Interviewer: This site mixes exposed phenylalanine rings with charged loops, so a binder has to cover a greasy surface while accommodating its polar neighbours. The target is a CSD domain-containing protein from Alphaproteobacteria, possibly just one domain of it, and the binder is an antibody Fv.

The target sequence: MNDRKSGKAVRKKITATVKFFDEAKGFGFVSPEDGSPDAFVHISVLQDTSYTELAEGMRIVCDLADGDRGPQVAAIHEPEDGEVAAPVGQAVEIEGVVVTFVPEHKYGFVAPDGGGKEVFLHIKMLERSEVDMEKFGIDARVRCVVRRGLKGPIADSLELI

The starting design: VH: QVQLVQSGAEVKKPGASVKVSCKAFGYNFTDYFIHWVRQAPGQGLEWVGWIQPEVGYTNYAQKFQGRVTMTRDTSISTAYMELSRLRSDDTAVYYCARMRFRPLALDIWGQGTMVTVSS VL: DIQMTQSPSSVSASVGDRVTIACRASESISNNLNWYQQRPGKAPQLLIYAASNLQSGVPSRFSGSGSGTDFTLTINSLQPEDFATYYCQQAKIMTFTFGGGTKLEIK

A model of the two together, with the target as the first chain:
Amino acid sequence: MNDRKSGKAVRKKITATVKFFDEAKGFGFVSPEDGSPDAFVHISVLQDTSYTELAEGMRIVCDLADGDRGPQVAAIHEPEDGEVAAPVGQAVEIEGVVVTFVPEHKYGFVAPDGGGKEVFLHIKMLERSEVDMEKFGIDARVRCVVRRGLKGPIADSLELI
Amino acid sequence: QVQLVQSGAEVKKPGASVKVSCKAFGYNFTDYFIHWVRQAPGQGLEWVGWIQPEVGYTNYAQKFQGRVTMTRDTSISTAYMELSRLRSDDTAVYYCARMRFRPLALDIWGQGTMVTVSS
Amino acid sequence: DIQMTQSPSSVSASVGDRVTIACRASESISNNLNWYQQRPGKAPQLLIYAASNLQSGVPSRFSGSGSGTDFTLTINSLQPEDFATYYCQQAKIMTFTFGGGTKLEIK
């Protein structure tokens, strides 16, 4: 059961900037823009989101809950109005073809037209980009806004072309 | 050799506190979350909470909130769980376990510490 | 909280049999499900992670499947050392929860 019974005293929809996130240790910190103390964020809040990582400088919208040692991120929200969840100052646009799509495991890959490493995509990013899922699939031509991730490039937005 | 070694069995009276230790060997202690899981005699596994040893942040199961405290001493690669105001239904084997990422799993378990609470 | 329901609570089988254990989550957990084996008097050991991946050292007669809410652990060609209790565990959120366990008894 997933209802509001598990909710703590929570400040909702707080904009914060990622201070750091250490994938090897499974945690990081975000700095809320309202000036409140840095909040601990653990790796499991990323599961089932389009965020496969958090990078220094990314702006996110999150819910904060009180914890023993200070505030903790309870949830991270998908961007609401088309904002790109990318590190400040770095975005690259590419065109390519979808070569892998496994919706049951929430991922796929795009092969860029210019070559290079395949671009990872998450199904939540497709939803956020309002992609027509009836037309999306293997062999679809797409344009992606791409950022650098720990395991390679990641699509932050995508449109069919 | 990666392992977690726990302190020995404890016998306590109701109302007392117990502190169980869990020493890590063969890996960088602060790189992994430590979870605590208990098992009452003849029963299943019950999650108690976790600690991230580098920064000391914790999260506890609601059932234990206010009675459990998890700490660590990084200089000796040791995690601790303290449970206060003990009751007879706290009688259980208490395990520590290391959490692996990508994906999340409890991949290394301590041998367990029997805590017996008897009036 | 995410509740995990295991069935059956116990099963008796012979060496060589195929045994199937079911686990159901109260909400979708995608593939974030682990299986643990606990032999009598021992700590649990990780058997399968992310629904279908065998932990290092686990024999290939073990397999896991499922996604969403329904998951299955299968033991093909049961061996005497497989006598144990098996637990599923959701790993979608770090407030981990376990199934009630399935005790496997060898006839």
């Amino acid at each position: 059961m997933n209802d509001r019974k598990s909710g703590k005293a929570v400040r909702k929809k707080i904009t914060a900037t990622v201070k750091f996130f250490d994938e090897a240790k499974g945690f990081g910190f975000v700095s809320p823009e309202d000036g409140s103390p840095d909040a601990f964020v653990h790796i499991s809040v990323l599961q089932d989101t389009s965020y496969t990582e958090l990078a220094e400088g990314m702006r996110i919208v999150c819910d904060l809950a009180d914890g023993d040692r200070g505030p903790q991120v309870a949830a991270i929200h998908e961007p609401e109005d088309g904002e790109v969840a990318a590190p400040v100052g770095q975005a690259v646009e590419i065109e390519g073809v979808v070569v892998t799509f496994v919706p049951e495991h929430k991922y796929g890959f795009v092969a860029p037209d210019g070559g290079g490493k395949e671009v990872f995509l998450h199904i939540k990013m497709l939803e956020r980009s309002e992609v027509d899922m009836e037309k999306f699939g293997i062999d679809a031509r797409v344009r992606c806004v791409v950022r650098r991730g720990l395991k390679g490039p990641i699509a932050d937005s995508l449109e069919l072309i | 050799q990666v392992q977690l070694v726990q302190s020995g069995a404890e016998v306590k009276k109701p109302g007392a506190s117990v502190k169980v230790s869990c020493k890590a060997f063969g890996y960088n202690f602060t790189d992994y979350f430590i979870h605590w899981v208990r098992q009452a005699p003849g029963q299943g596994l019950e999650w108690v909470g976790w600690i991230q040893p580098e920064v000391g942040y914790t999260n506890y199961a609601q059932k234990f909130q206010g009675r459990v405290t998890m700490t660590r001493d990084t200089s000796i690669s040791t995690a601790y769980m303290e449970l206060s105001r003990l009751r007879s239904d706290d009688t259980a084997v208490y395990y520590c376990a290391r959490m692996r990422f990508r994906p999340l799993a409890l991949d290394i378990w301590g041998q367990g510490t029997m805590v017996t609470v008897s009036s | 909280d995410i509740q995990m329901t295991q069935s059956p609570s116990s099963v008796s089988a012979s060496v060589g049999d195929r045994v199937t254990i079911a686990c159901r989550a109260s909400e979708s957990i995608s593939n974030n499900l682990n299986w643990y084996q606990q032999r009598p008097g021992k700590a649990p050991q990780l058997l399968i992670y992310a629904a279908s991946n065998l932990q290092s050292g686990v024999p290939s007669r073990f397999s896991g499947s499922g996604s969403g809410t329904d998951f299955t652990l299968t033991i093909n060609s049961l061996q005497p050392e497989d006598f144990a209790t098996y637990y599923c565990q959701q790993a979608k959120i770090m407030t981990f929860t376990f199934g009630g366990g399935t005790k496997l008894e060898i006839k």

How should I read the comparisons?

Designer: Structures and outcomes alike are computed, not measured, and reflect how a model judges each variant's interface. Every mutant is compared with the baseline, the best design so far. Binder residues are marked heavy or light, with sequential numbering along each chain.

Interviewer: What does heavy M99L do in CDR-H3?

Designer: It comes out ahead in the prediction and becomes the baseline. Neither methionine nor leucine keeps a lasting contact with the target, though light N32 gains a hydrogen bond to target D48. Leucine may influence how the loop sits, but its contacts do not explain the gain.

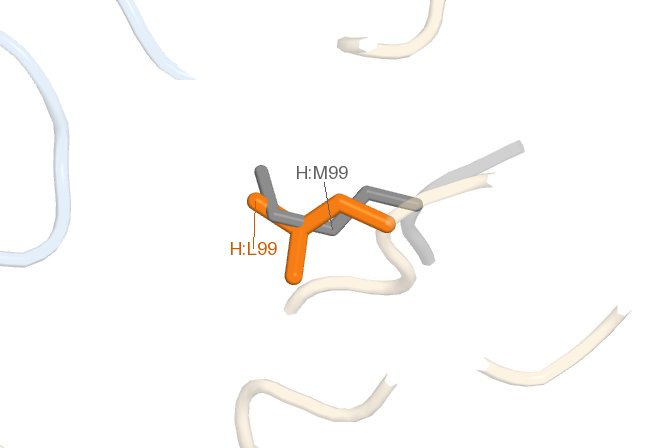
Heavy M99L, with the old side chain gray and the new one orange; target residues, blue in close-ups, are too distant to appear here. Here and below, any dashes link polar atoms that lie close in one sampled model; the description keeps to bonds found in a majority of the models.

Interviewer: And heavy R102N, in the same loop?

Designer: The modelled interface deteriorates sharply. Arginine lies against target E23 and forms a salt bridge with it. Asparagine is shorter and neutral, so it presumably cannot replace that pairing, although the mutant's placement is too uncertain to describe its contacts.

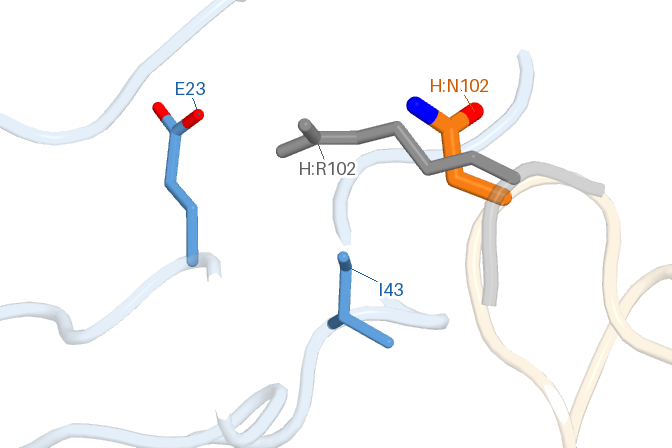
Heavy R102N laid onto the baseline pose, with target E23 and I43.

Interviewer: Next door, how does heavy F101Y fare?

Designer: It comes out about level, so phenylalanine stays. The original ring rests against target K25, G26 and I43. Tyrosine keeps these, reaches target A24 and hydrogen-bonds to the backbone of target K25. Extra contacts need not bring a predicted benefit.

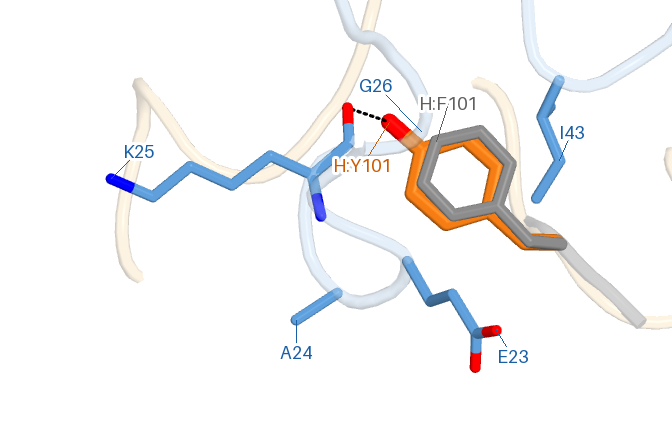
Heavy F101Y beside target A24, K25, G26 and I43.

Interviewer: What about heavy V55P in CDR-H2?

Designer: That falls far behind in the prediction. Valine nestles against target F27 and F40, a natural match of nonpolar surfaces. With proline, the model cannot place the binder reliably. Proline restricts the backbone and removes its amide hydrogen, which may distort the loop.

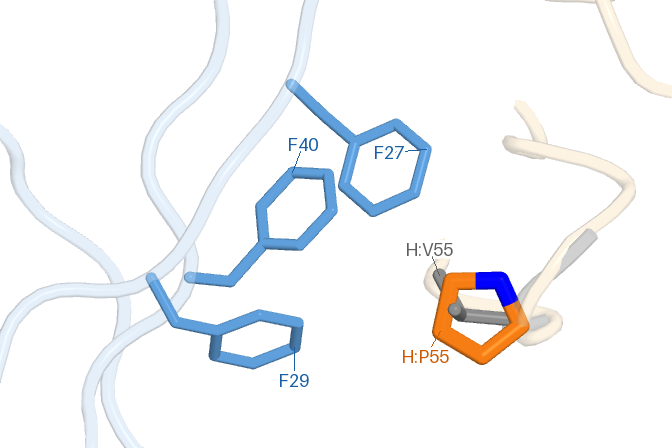
Heavy V55P laid onto the baseline pose, with target F27, F29 and F40.

Interviewer: Over in CDR-L3, what happens with light I93G?

Designer: The modelled interface improves, and this substitution joins heavy M99L in the baseline. Isoleucine only grazes target S44, while glycine grazes target S44 and Q47. Elsewhere, heavy Y57 gains contact with target G70, and light N32 loses its bond to target D48. Glycine may let the loop settle more comfortably, though the contacts leave the cause open.

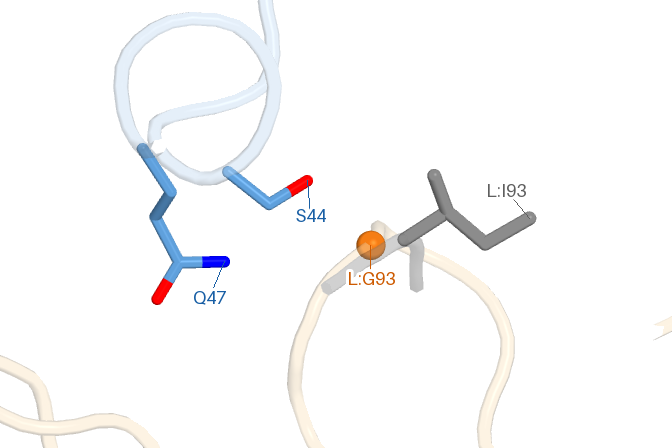
Light I93G with target S44 and Q47.

Interviewer: And heavy F101E?

Designer: It comes out far behind. Phenylalanine now touches target A24, K25, G26 and I43, and glutamate keeps all but the alanine. Charge is the likelier explanation: a carboxylate is costly to shield from water, and target E23 is nearby to repel it.

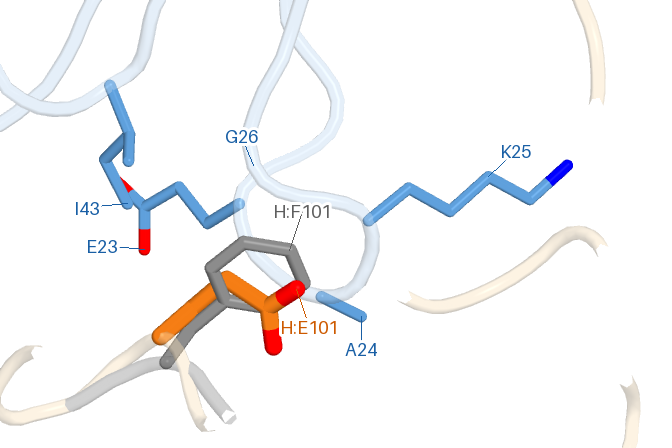
Heavy F101E among target E23, A24, K25, G26 and I43.

Interviewer: What does heavy R57 in place of tyrosine, Y57R, do in CDR-H2?

Designer: The modelled interface deteriorates badly. Tyrosine lies against target F29, F40, R69, G70 and Q72, and hydrogen-bonds to the backbone of target R69. The mutant has no dependable pose. I infer that it suffers from losing the ring, and perhaps from bringing positive charge beside target R69.

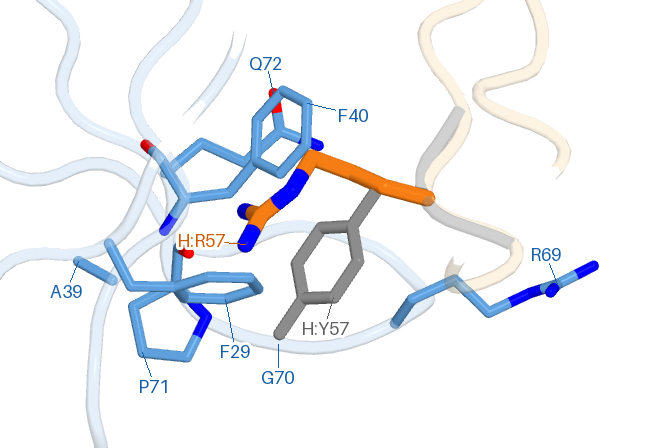
Heavy Y57R laid onto the baseline pose, with target F29, F40, R69 and Q72.

Interviewer: In CDR-H1, how does heavy F33N compare?

Designer: It lands far behind in the prediction. Phenylalanine spans target G26, F27, F40 and H42, whereas asparagine touches only target H42, with a hydrogen bond. Among other shifts, light M94 loses its hold on target H42 and S44. A small polar group seems a poor exchange for broad aromatic contact.

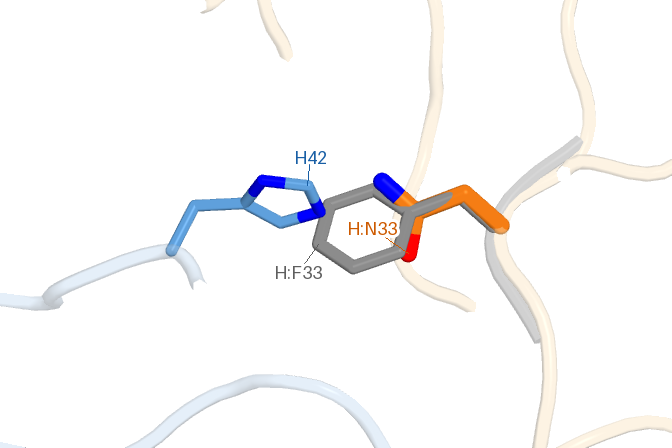
Heavy F33N with target H42, the old binder laid onto the new pose.

Interviewer: What about light M94T in CDR-L3?

Designer: The prediction is essentially unchanged, and methionine stays. Both residues lean on target H42 and make a backbone hydrogen bond to target S44, which may be why either serves. New bonds from light N32 to target D48 and from the light G93 backbone to target S44 bring no clear advantage.

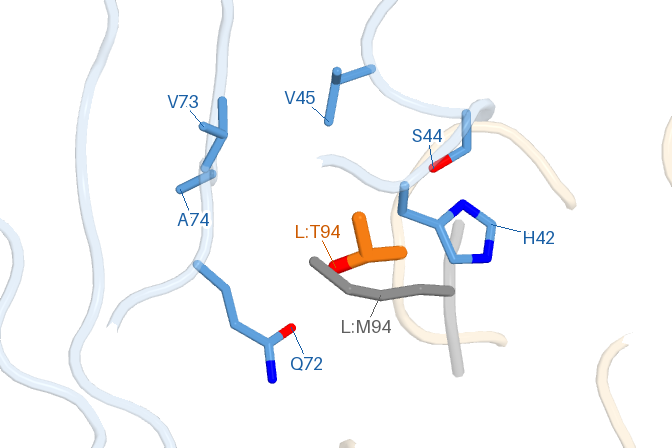
Light M94T near target H42, S44 and V45.

Interviewer: And heavy Y57L?

Designer: This mutant comes out far behind. Leucine still meets target F40 and R69, but gives up target F29, G70 and Q72, along with the backbone hydrogen bond. Heavy F33 and heavy E54 also lose touch with target F27. Being nonpolar appears insufficient without tyrosine's reach, flat ring and hydroxyl.

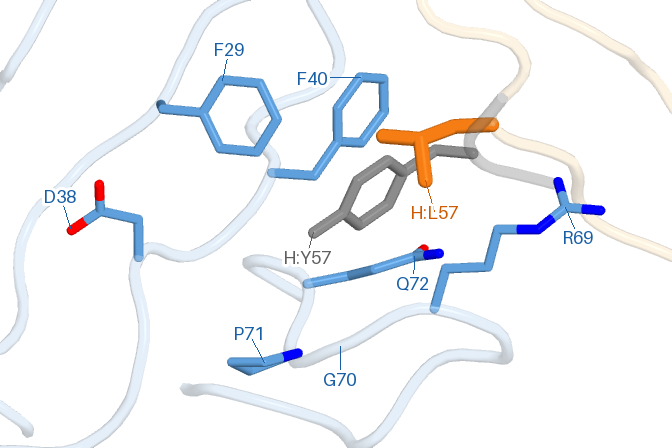
Heavy Y57L with target F29, F40, R69, G70 and Q72.

Interviewer: How does heavy F33Y turn out?

Designer: The modelled interface deteriorates greatly. Tyrosine retains target G26, F40 and H42 and hydrogen-bonds to that glycine's backbone, but loses target F27. Heavy Q52 also parts from target F40. Accommodating the hydroxyl may disturb a close fit, costing more than the new bond returns.

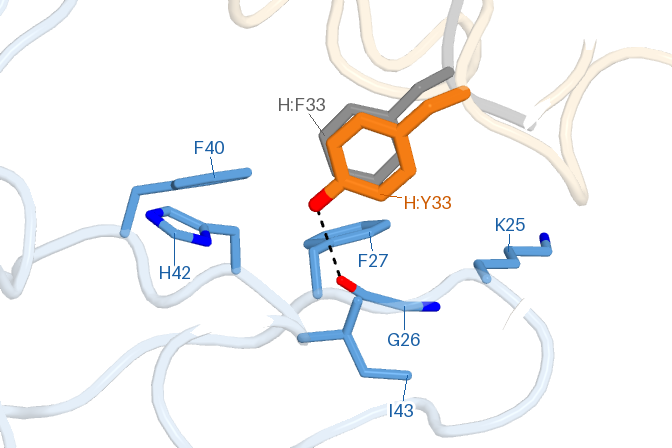
Heavy F33Y beside target G26, F27, F40 and H42.

Interviewer: And heavy F33V?

Designer: It also trails far behind in the prediction. Valine merely brushes target H42 and misses the ring's other partners, while heavy W50 loses contact with that histidine. Heavy T30 gains a hydrogen bond to target K25, but valine is probably too short to fill the space.

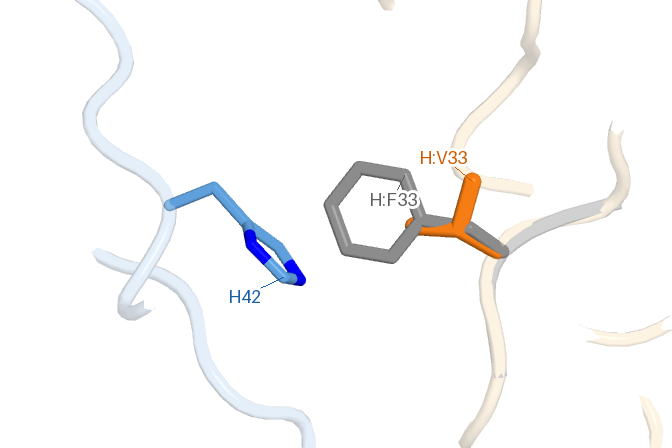
Heavy F33V with target H42, the old binder laid onto the new pose.

Interviewer: What happens with light K92G in CDR-L3?

Designer: The modelled interface holds about steady, so lysine stays. Its salt bridge to target D48 disappears in the mutant, while the backbone hydrogen bond to target Q47 survives. That charge pair apparently contributes little, perhaps because water competes for it.

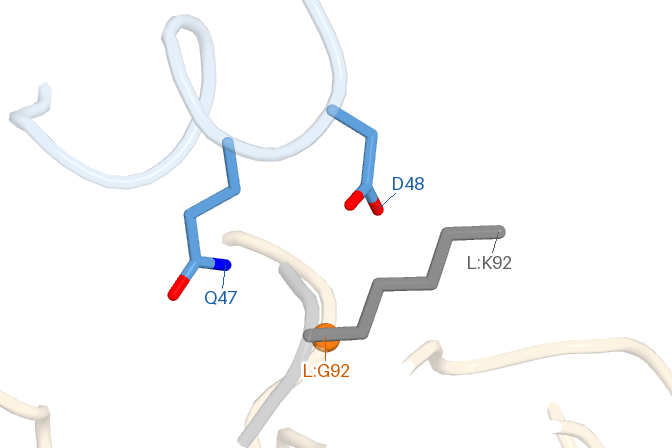
Light K92G with target Q47 and D48.

Interviewer: How about heavy V55W?

Designer: It comes out behind by a wide margin. In this baseline, valine touches target F27, F29 and F40. Tryptophan gains a backbone hydrogen bond to target R69 but loses target F40, and neighbouring heavy E54 and heavy Y57 shed contacts too. Its bulk may push the loop out of position.

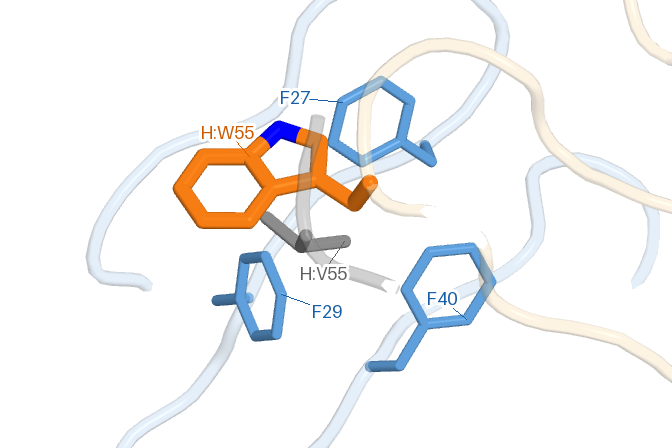
Heavy V55W against target F27, F29 and F40.

Interviewer: What does heavy F33M give?

Designer: The modelled interface deteriorates, though less than with the other replacements here. Methionine keeps target F40 and H42 but loses target G26 and F27, and new hydrogen bonds elsewhere do not make up the difference. Its flexible, nonpolar chain may imitate the ring in part.

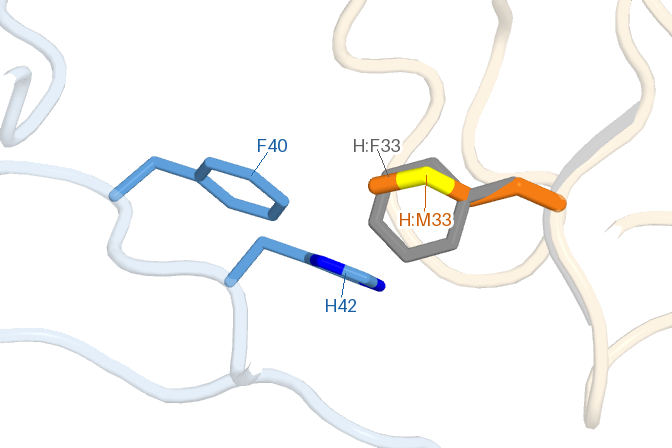
Heavy F33M with target F40 and H42, the old binder laid onto the new pose.

Interviewer: And heavy F101V?

Designer: It comes out ahead in the prediction and is carried forward. Valine keeps target K25 and G26 while giving up target A24 and I43, so the contacts alone do not explain the gain. Taken with tyrosine and glutamate, it suggests that this position suits an uncharged residue and needs no ring. A compact one may fit the loop more easily.

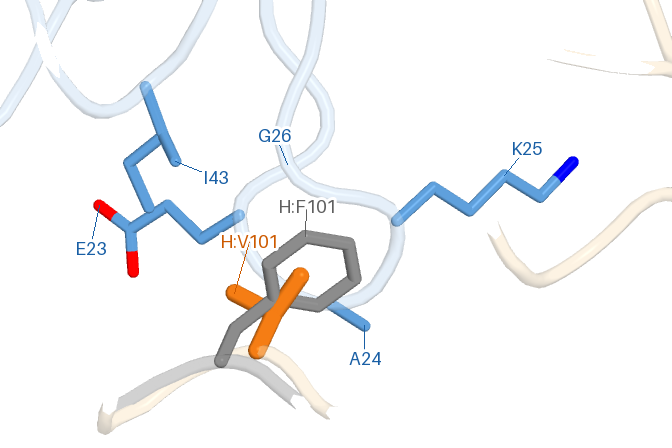
Heavy F101V with target A24, K25, G26 and I43.

Interviewer: Where does that leave the design?

Designer: The best overall combines heavy M99L/F101V with light I93G. It comes out far ahead of the start, with a confidently predicted interface.

Its sequence: VH: QVQLVQSGAEVKKPGASVKVSCKAFGYNFTDYFIHWVRQAPGQGLEWVGWIQPEVGYTNYAQKFQGRVTMTRDTSISTAYMELSRLRSDDTAVYYCARLRVRPLALDIWGQGTMVTVSS VL: DIQMTQSPSSVSASVGDRVTIACRASESISNNLNWYQQRPGKAPQLLIYAASNLQSGVPSRFSGSGSGTDFTLTINSLQPEDFATYYCQQAKGMTFTFGGGTKLEIK

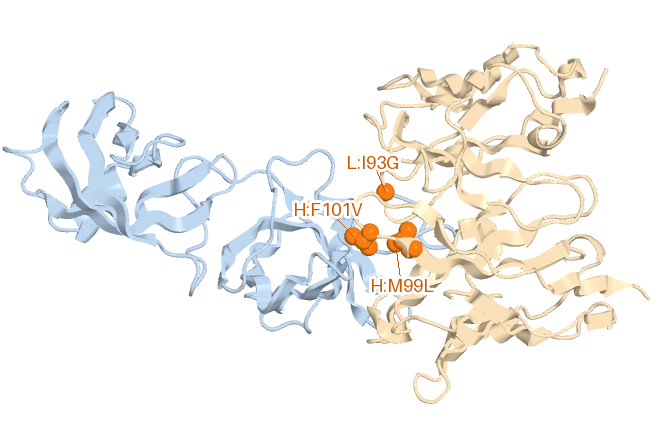
The whole final complex, target pale blue and binder pale orange, with orange spheres marking heavy M99L/F101V and light I93G.

Interviewer: So what does this target want from a binder?

Designer: The predictions favor a closely fitted cover over target F27, F29, F40 and H42. That means phenylalanine at heavy 33, compact valine at heavy 55, and tyrosine at heavy 57, which also bonds to the backbone of target R69. Heavy W50 shares this surface, though no mutant tests it.

Around that core, they favor arginine at heavy 102, paired with target E23, and a small nonpolar side chain at heavy 101. Leucine at heavy 99 and glycine at light 93 seem to help indirectly. Heavy D31 and heavy E54 form modelled salt bridges with target K25, whose importance is untested. Light 92 accepts glycine and light 94 accepts threonine, each with its backbone bond preserved.

The predictions disfavor shrinking heavy F33 or adding a hydroxyl to it, trading heavy Y57 for leucine or arginine, and placing proline or tryptophan at heavy 55. They also argue against glutamate at heavy 101 and asparagine at heavy 102. In these models, an added hydrogen bond does not compensate for a disturbed fit against the target's rings.